# Substitutions in a minibinder against a Leptospira anti-sigma factor antagonist

The target is an anti-sigma factor antagonist from Leptospira.

Target sequence: MNFTTKQVKNHTVVTLEGSLDIYSAPALKKELHKIIDDGAESVAIDMINIKLLDSSGIALLANLQKKLKSEEGQFFLLNVSQDVMVILKLSSLDKFFTILGAEGELP

Starting binder: MPTAKEIFEESKKKIKKEMPKGLASLIKEMFEIIEEAIDTGNVDDVEEKGQEAQKKHPDLKKKYPKEVQALMAVIEFKLLEN

The two are predicted to dock like this:
């Protein structure tokens, strides 16, 4: 699983590439937890380059939001595809996440 | 912002109301698995029991891929809460 990071204002924007699934989520979880533990207080996951997202990937995103919220931080999803949005809406998890169109919408 | 508990209860209600009738048995089985695990405090078998339940319905993931994926996401979401 590849990702890049950049700073936009006070947000760490993490751009994911490839598949976020049962095979990639454990290693990615470790890396993103390290970013948060190293002091990132606002994290945005940019999903523009995601090819596949399964239930394990969604669970990882929920875990990251829970971790950030417990530390009074912020979590955002950017560029969520229509297919992913359908899955989130079917499960009502779209109401759990803060979903923005693109990084230009970050506060 | 709604709590994780409020989201889970809304998710459960929406899934039971809106998903295709062909998924009703799998939906019932999956919520029984997670709710029993929460009630007993024993979450270790949820993944194995969930896979066994899906194996009883081998055509449903192919026929309803997004719906099955949404169902499993809600189960894993609740598991992470506990």
């Amino acid at each position: 699983m590849n990702f890049t990071t950049k700073q936009v204002k006070n947000h760490t924007v993490v751009t994911l590439e490839g598949s976020l699934d049962i095979y990639s989520a454990p290693a990615l979880k470790k890396e993103l937890h390290k970013i948060i533990d190293d002091g990132a207080e606002s994290v945005a996951i940019d999903m523009i380059n995601i090819k596949l997202l399964d239930s394990s990937g969604i669970a990882l995103l929920a875990n990251l939001q829970k971790k950030l919220k417990s530390e009074e931080g912020q979590f955002f999803l950017l560029n969520v595809s229509q297919d992913v949005m359908v899955i989130l809406k079917l499960s009502s998890l779209d109401k759990f996440f803060t979903i923005l169109g693109a990084e230009g919408e970050l506060p | 912002m709604p709590t994780a508990k409020e989201i889970f209860e809304e998710s459960k209600k929406k899934i039971k109301k809106e998903m295709p009738k062909g998924l009703a048995s799998l939906i019932k089985e999956m919520f029984e698995i997670i709710e029993e695990a929460i009630d007993t405090g024993n979450v270790d078998d949820v993944e194995e029991k969930g896979q066994e339940a899906q194996k009883k319905h081998p055509d449903l993931k192919k026929k309803y891929p997004k719906e099955v994926q949404a169902l499993m996401a809600v189960i894993e979401f609740k598991l992470l809460e506990n």

All structures and binding effects here are model predictions, and experiments might show otherwise.

## Candidate 1: S11→F/I15→L

The starting binder is the first template. In its helix 1, S11 hydrogen-bonds to the backbone of target S91, and I15 grazes target L90. The pair is predicted to weaken binding greatly. F11 rests against target L90, but the hydrogen bond disappears, and binder I7 and E10 lose some packing. The ring may be too bulky for the helix to sit closely.

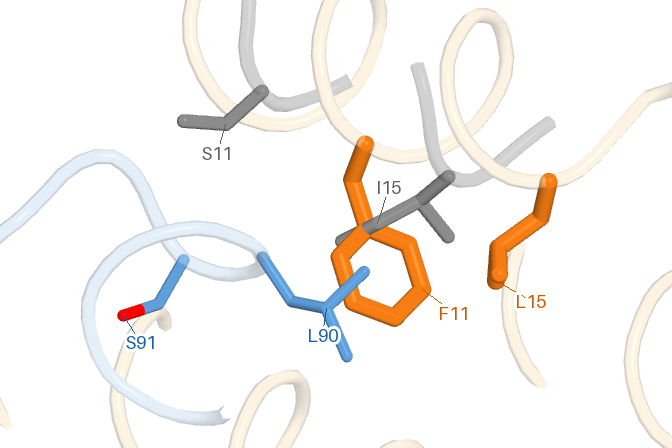
S11→F/I15→L near target L90 and S91, with old side chains gray, new ones orange and target residues blue. In every panel, a dashed line is a polar contact in that particular model; some don't hold up in repeat predictions, and the text doesn't count them.

## Candidate 2: K14→L/F77→V

Binder K14, in helix 1, hydrogen-bonds to the backbone of target K89, while F77, in helix 5, lies against target A62, L93 and F96. This candidate is expected to be a much weaker binder. It has no reliable modelled placement. Leucine cannot make lysine's side-chain hydrogen bond, and valine probably underfills the hydrophobic patch.

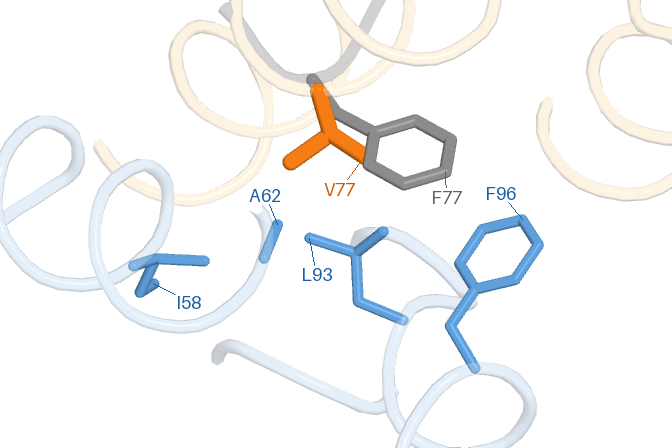
F77→V beside target I58, A62, L93 and F96.

## Candidate 3: A70→Q/F77→V

The same F77 substitution now accompanies one at binder A70, which touches target L90. Together they are expected to reduce affinity sharply. The binding geometry is again uncertain. Suspicion falls on the shared loss of the aromatic ring, although neither candidate isolates it, and glutamine may suit the target leucine poorly.

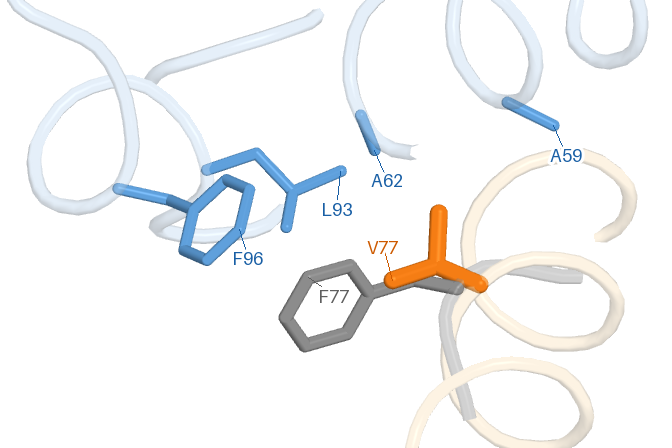
F77→V with target A59, A62, L93 and F96.

## Candidate 4: E10→L/K14→L

Binder E10 contacts target S92 and forms a salt bridge with target K95, while K14 bonds to the target backbone. Replacing both with leucine is predicted to be very harmful. No dependable complex emerges, perhaps because helix 1 needs these polar links to hold its position.

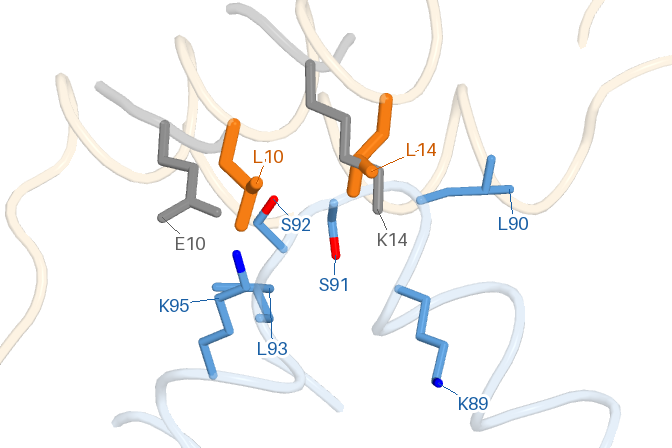
E10→L/K14→L facing target K89, L90, S92 and K95.

## Candidate 5: M1→T/M72→N

Binder M1, in the terminal loop, brushes target K69, K95, F96 and T98, and M72, in helix 5, just reaches target S55. The substitutions are predicted to be harmless but bring no gain, so the template stays. T1 skims only target K69, and N72 remains marginal at target S55. Neither methionine seems to contribute much here.

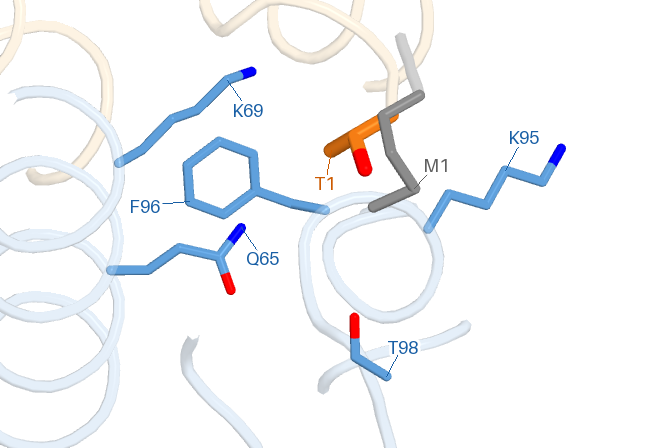
M1→T near target K69, K95, F96 and T98.

## Candidate 6: E10→D/E76→A

Binder E10 pairs with target K95, and E76, in helix 5, hydrogen-bonds to target S55 and touches target A59. A weaker binder is expected. D10 keeps the salt bridge and hydrogen-bonds to target S92, whereas A76 makes only faint contact. Binder A73 also loses its packing with target S55, and contacts around binder S11 rearrange. The lost grip on S55 is a plausible cause, though D10 may contribute.

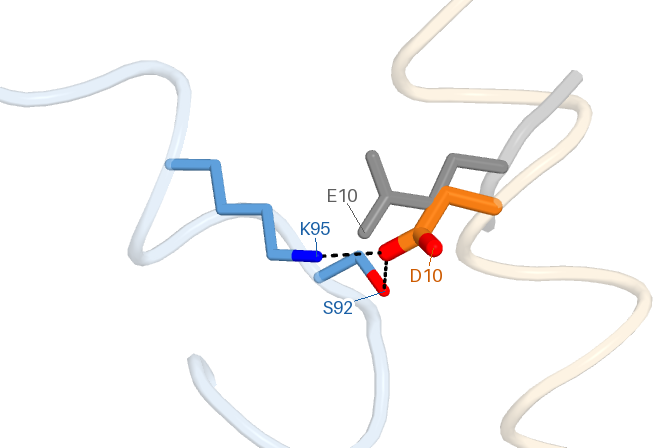
E10→D beside target S92 and K95.

## Candidate 7: E10→R/A73→E

Binder E10 offsets the charge of target K95, and A73 nestles against target S55 and I58. These substitutions are predicted to weaken binding severely. The new contacts cannot be assigned, but arginine probably repels the lysine, and glutamate may force a charge into a tight space.

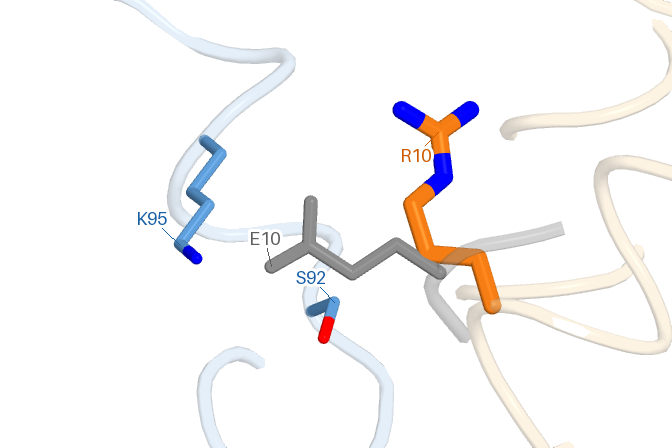
E10→R with target S92 and K95.

## Candidate 8: I15→E/Q69→N

Binder I15 lightly touches target L90. Q69, in helix 5, hydrogen-bonds to the backbone of target L53 and lies against target D54 and I87. The pair is expected to reduce affinity greatly. The binder's placement is unresolved. Asparagine may be too short for those contacts, and glutamate may be unwelcome beside a leucine.

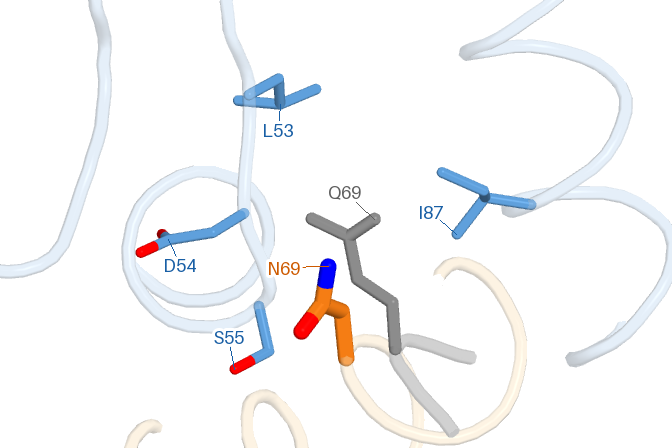
Q69→N among target L53, D54, S55 and I87.

## Candidate 9: M1→W/K66→S

Binder M1 is peripheral, whereas binder K66, in helix 5, forms a salt bridge with target D83 and leans on target V86 and I87. The change is predicted to be strongly harmful. No convincing arrangement is found. Serine lacks lysine's charge and reach, a likely explanation, though the bulky tryptophan could also interfere.

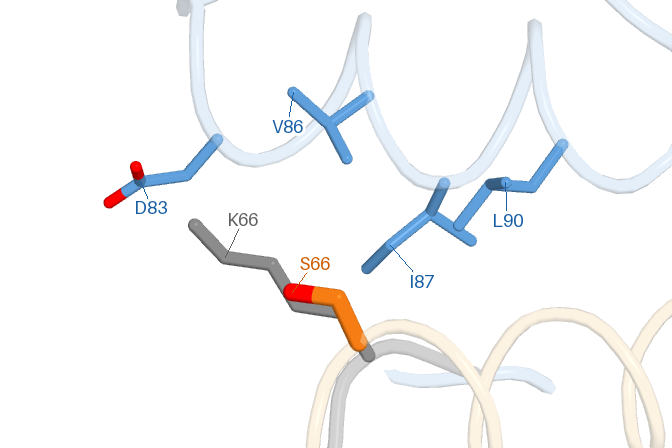
K66→S opposite target D83, V86, I87 and L90.

## Candidate 10: A73→W/E81→R

Binder A73 sits close against target S55 and I58, while E81, at the end of helix 5, scarcely meets target K66. The result is expected to be a far weaker binder. Its orientation is uncertain. Tryptophan probably overfills alanine's space, and arginine may repel the target lysine.

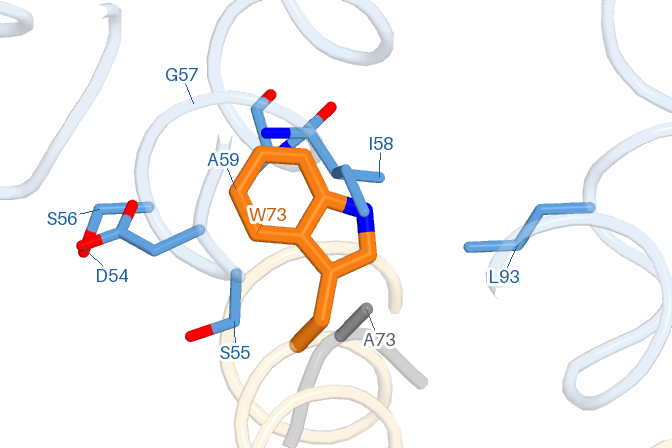
A73→W near target S55, I58, A59 and L93.

## Candidate 11: M1→S/Q69→L

Binder M1 makes only glancing contacts, while Q69 bonds to the backbone of target L53 and touches target D54 and I87. The pair is predicted to strengthen binding, and this candidate becomes the template.

S1 has no lasting contact with the target. L69 gives up the hydrogen bond but still lies against target D54 and I87. Leucine may be a better partner for that isoleucine, and a buried hydrogen bond does not always repay the cost of stripping water from a polar group. Position 69 is the likelier source of the gain, but neither substitution is tested alone.

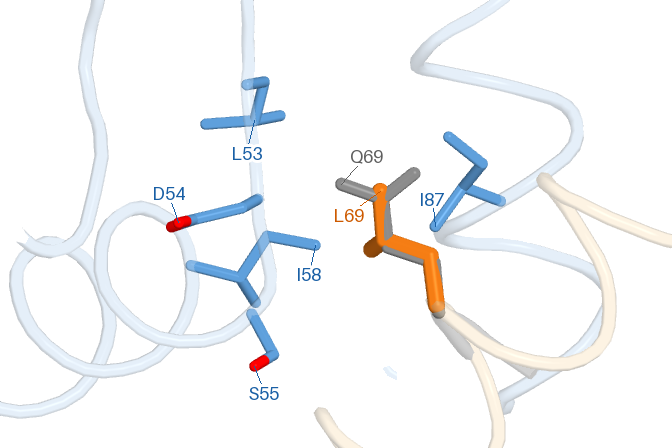
Q69→L among target L53, D54, I58 and I87.

## Candidate 12: S11→A/K66→L

In the new template, S11 still bonds to the backbone of target S91, and K66 pairs with target D83 and touches target I87. Making both nonpolar is expected to reduce affinity markedly. The model cannot settle on a complex. Losing a hydrogen bond and a salt bridge together probably outweighs any hydrophobic gain.

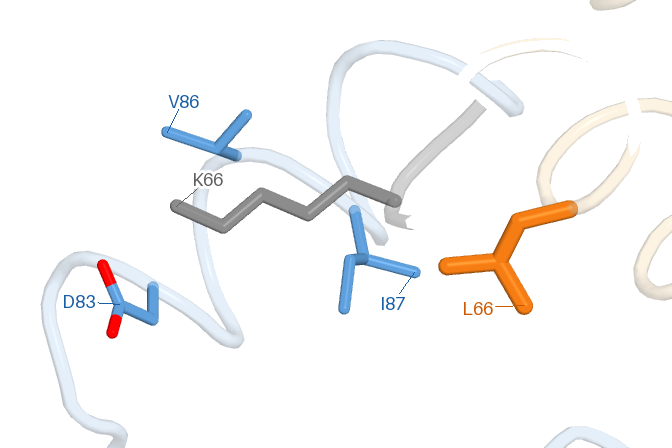
K66→L beside target D83, V86 and I87.

## Candidate 13: E10→S/L69→E

Binder E10 supplies the salt bridge to target K95, and L69 contacts target D54 and I87. This combination is predicted to be highly harmful. No trustworthy contacts can be read from it. Serine removes a favorable charge, while glutamate may be repelled by target D54.

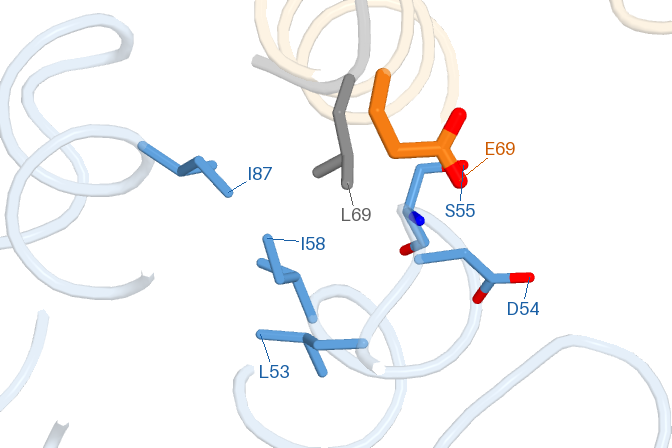
L69→E with target L53, D54, I58 and I87.

## Candidate 14: P2→A/I7→M

Binder P2, in the terminal loop, grazes target K95, and I7, in helix 1, rests on target K95 and F96. A much weaker binder is expected. Its position is poorly defined, and the contacts do not explain so large an effect. Isoleucine's branched shape or proline's rigidity may matter.

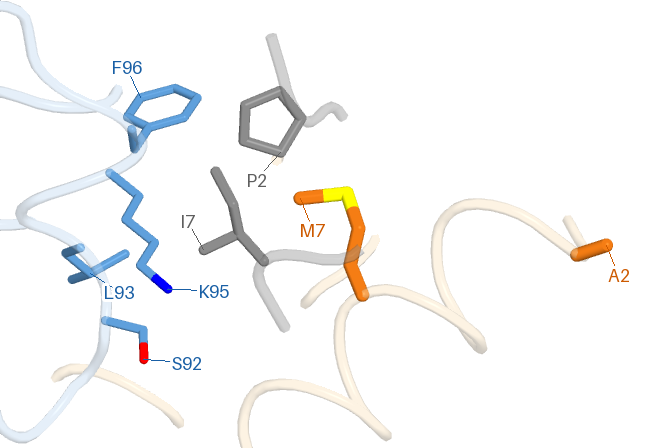
P2→A/I7→M near target S92, L93, K95 and F96.

## Candidate 15: K14→D/E76→H

Binder K14 bonds to the backbone of target K89 and touches target L90, while E76 bonds to target S55. The substitutions are predicted to weaken binding greatly. No clear binding mode remains. Aspartate cannot replace lysine as a hydrogen-bond donor, and histidine may not reproduce glutamate's bonding geometry.

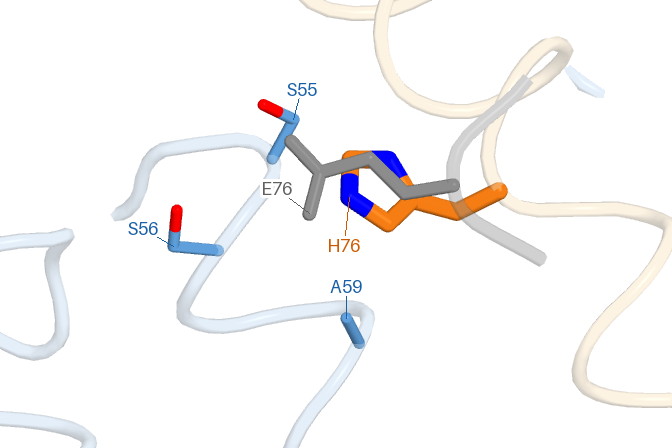
E76→H beside target S55, S56 and A59.

## Candidate 16: E47→V/K49→E

Binder E47 and K49 lie in helix 3, and neither has a persistent target contact. The pair is expected to enhance affinity, and both substitutions join the template.

V47 just reaches target I22, and E49 stays out of the interface. In helix 5, binder M72 now settles against target S55, and E76 gains a hydrogen bond to the backbone of target S56. The benefit may be indirect, through a small shift in how the helices sit, and it cannot be assigned to either substitution.

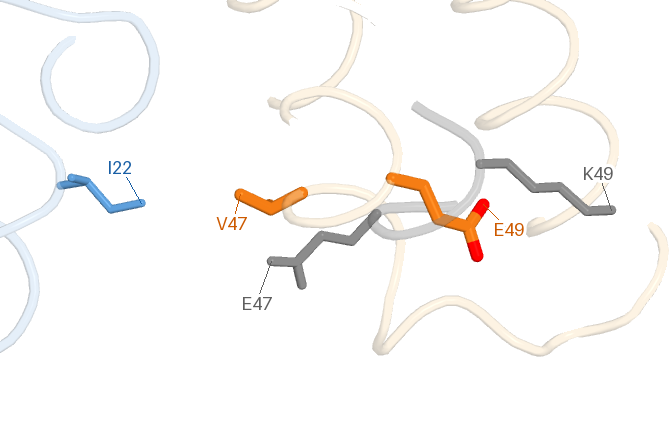
E47→V/K49→E with target I22.

## Candidate 17: A70→Y/A73→M

Binder A70 faces target L90, and A73 faces target S55 and I58. Enlarging both is predicted to be very harmful. The binder cannot be placed with confidence. As with the other enlargements at these positions, extra bulk probably holds helix 5 away from the target.

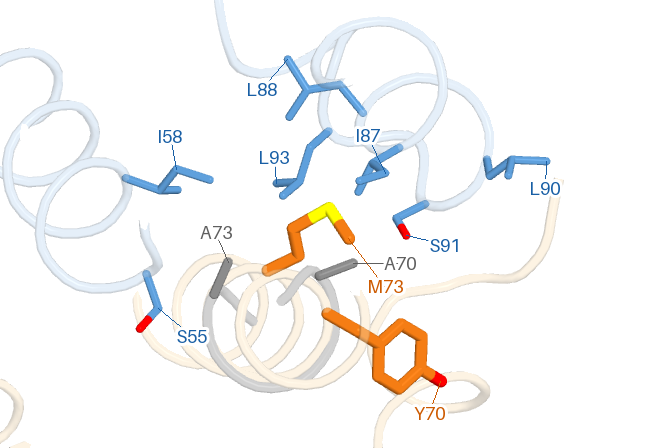
A70→Y/A73→M near target S55, I58, I87 and L90.

## The final template: M1→S/E47→V/K49→E/Q69→L

Candidate 16 is the best design overall and is expected to be a much stronger binder than the starting design.

Final binder: SPTAKEIFEESKKKIKKEMPKGLASLIKEMFEIIEEAIDTGNVDDVVEEGQEAQKKHPDLKKKYPKEVLALMAVIEFKLLEN

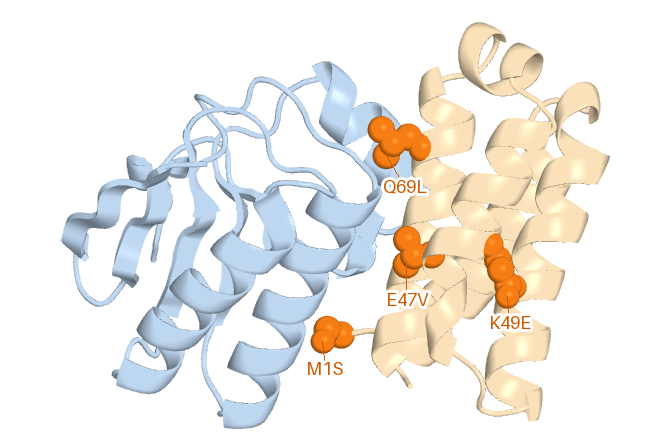
The final complex, with the target pale blue, the binder pale orange and the side chains that differ from the start as orange spheres.

## What this target wants from a binder

The predictions favor a closely fitting helix 5 with a largely nonpolar center. Binder L69 meets target I87, small alanines at 70 and 73 fit against target L90 and I58, and aromatic F77 covers target A62, L93 and F96. Binder E67, V74 and L80 also make contact, but remain untested.

Around that center, the predictions favor specific polar partners: a positive side chain at binder 66 for target D83, an acidic one at 10 for target K95, and glutamate at 76 for target S55 and S56. In helix 1, S11 and K14 hydrogen-bond to the target backbone, while I7 rests on target F96. Changes away from the main interface can help too, as V47 and E49 are predicted to do together.

The predictions disfavor bulk at binder 11, 70 and 73, valine at 77, asparagine or glutamate at 69, and loss of either salt bridge. Because every candidate changes two residues, each preference for a single position remains an inference.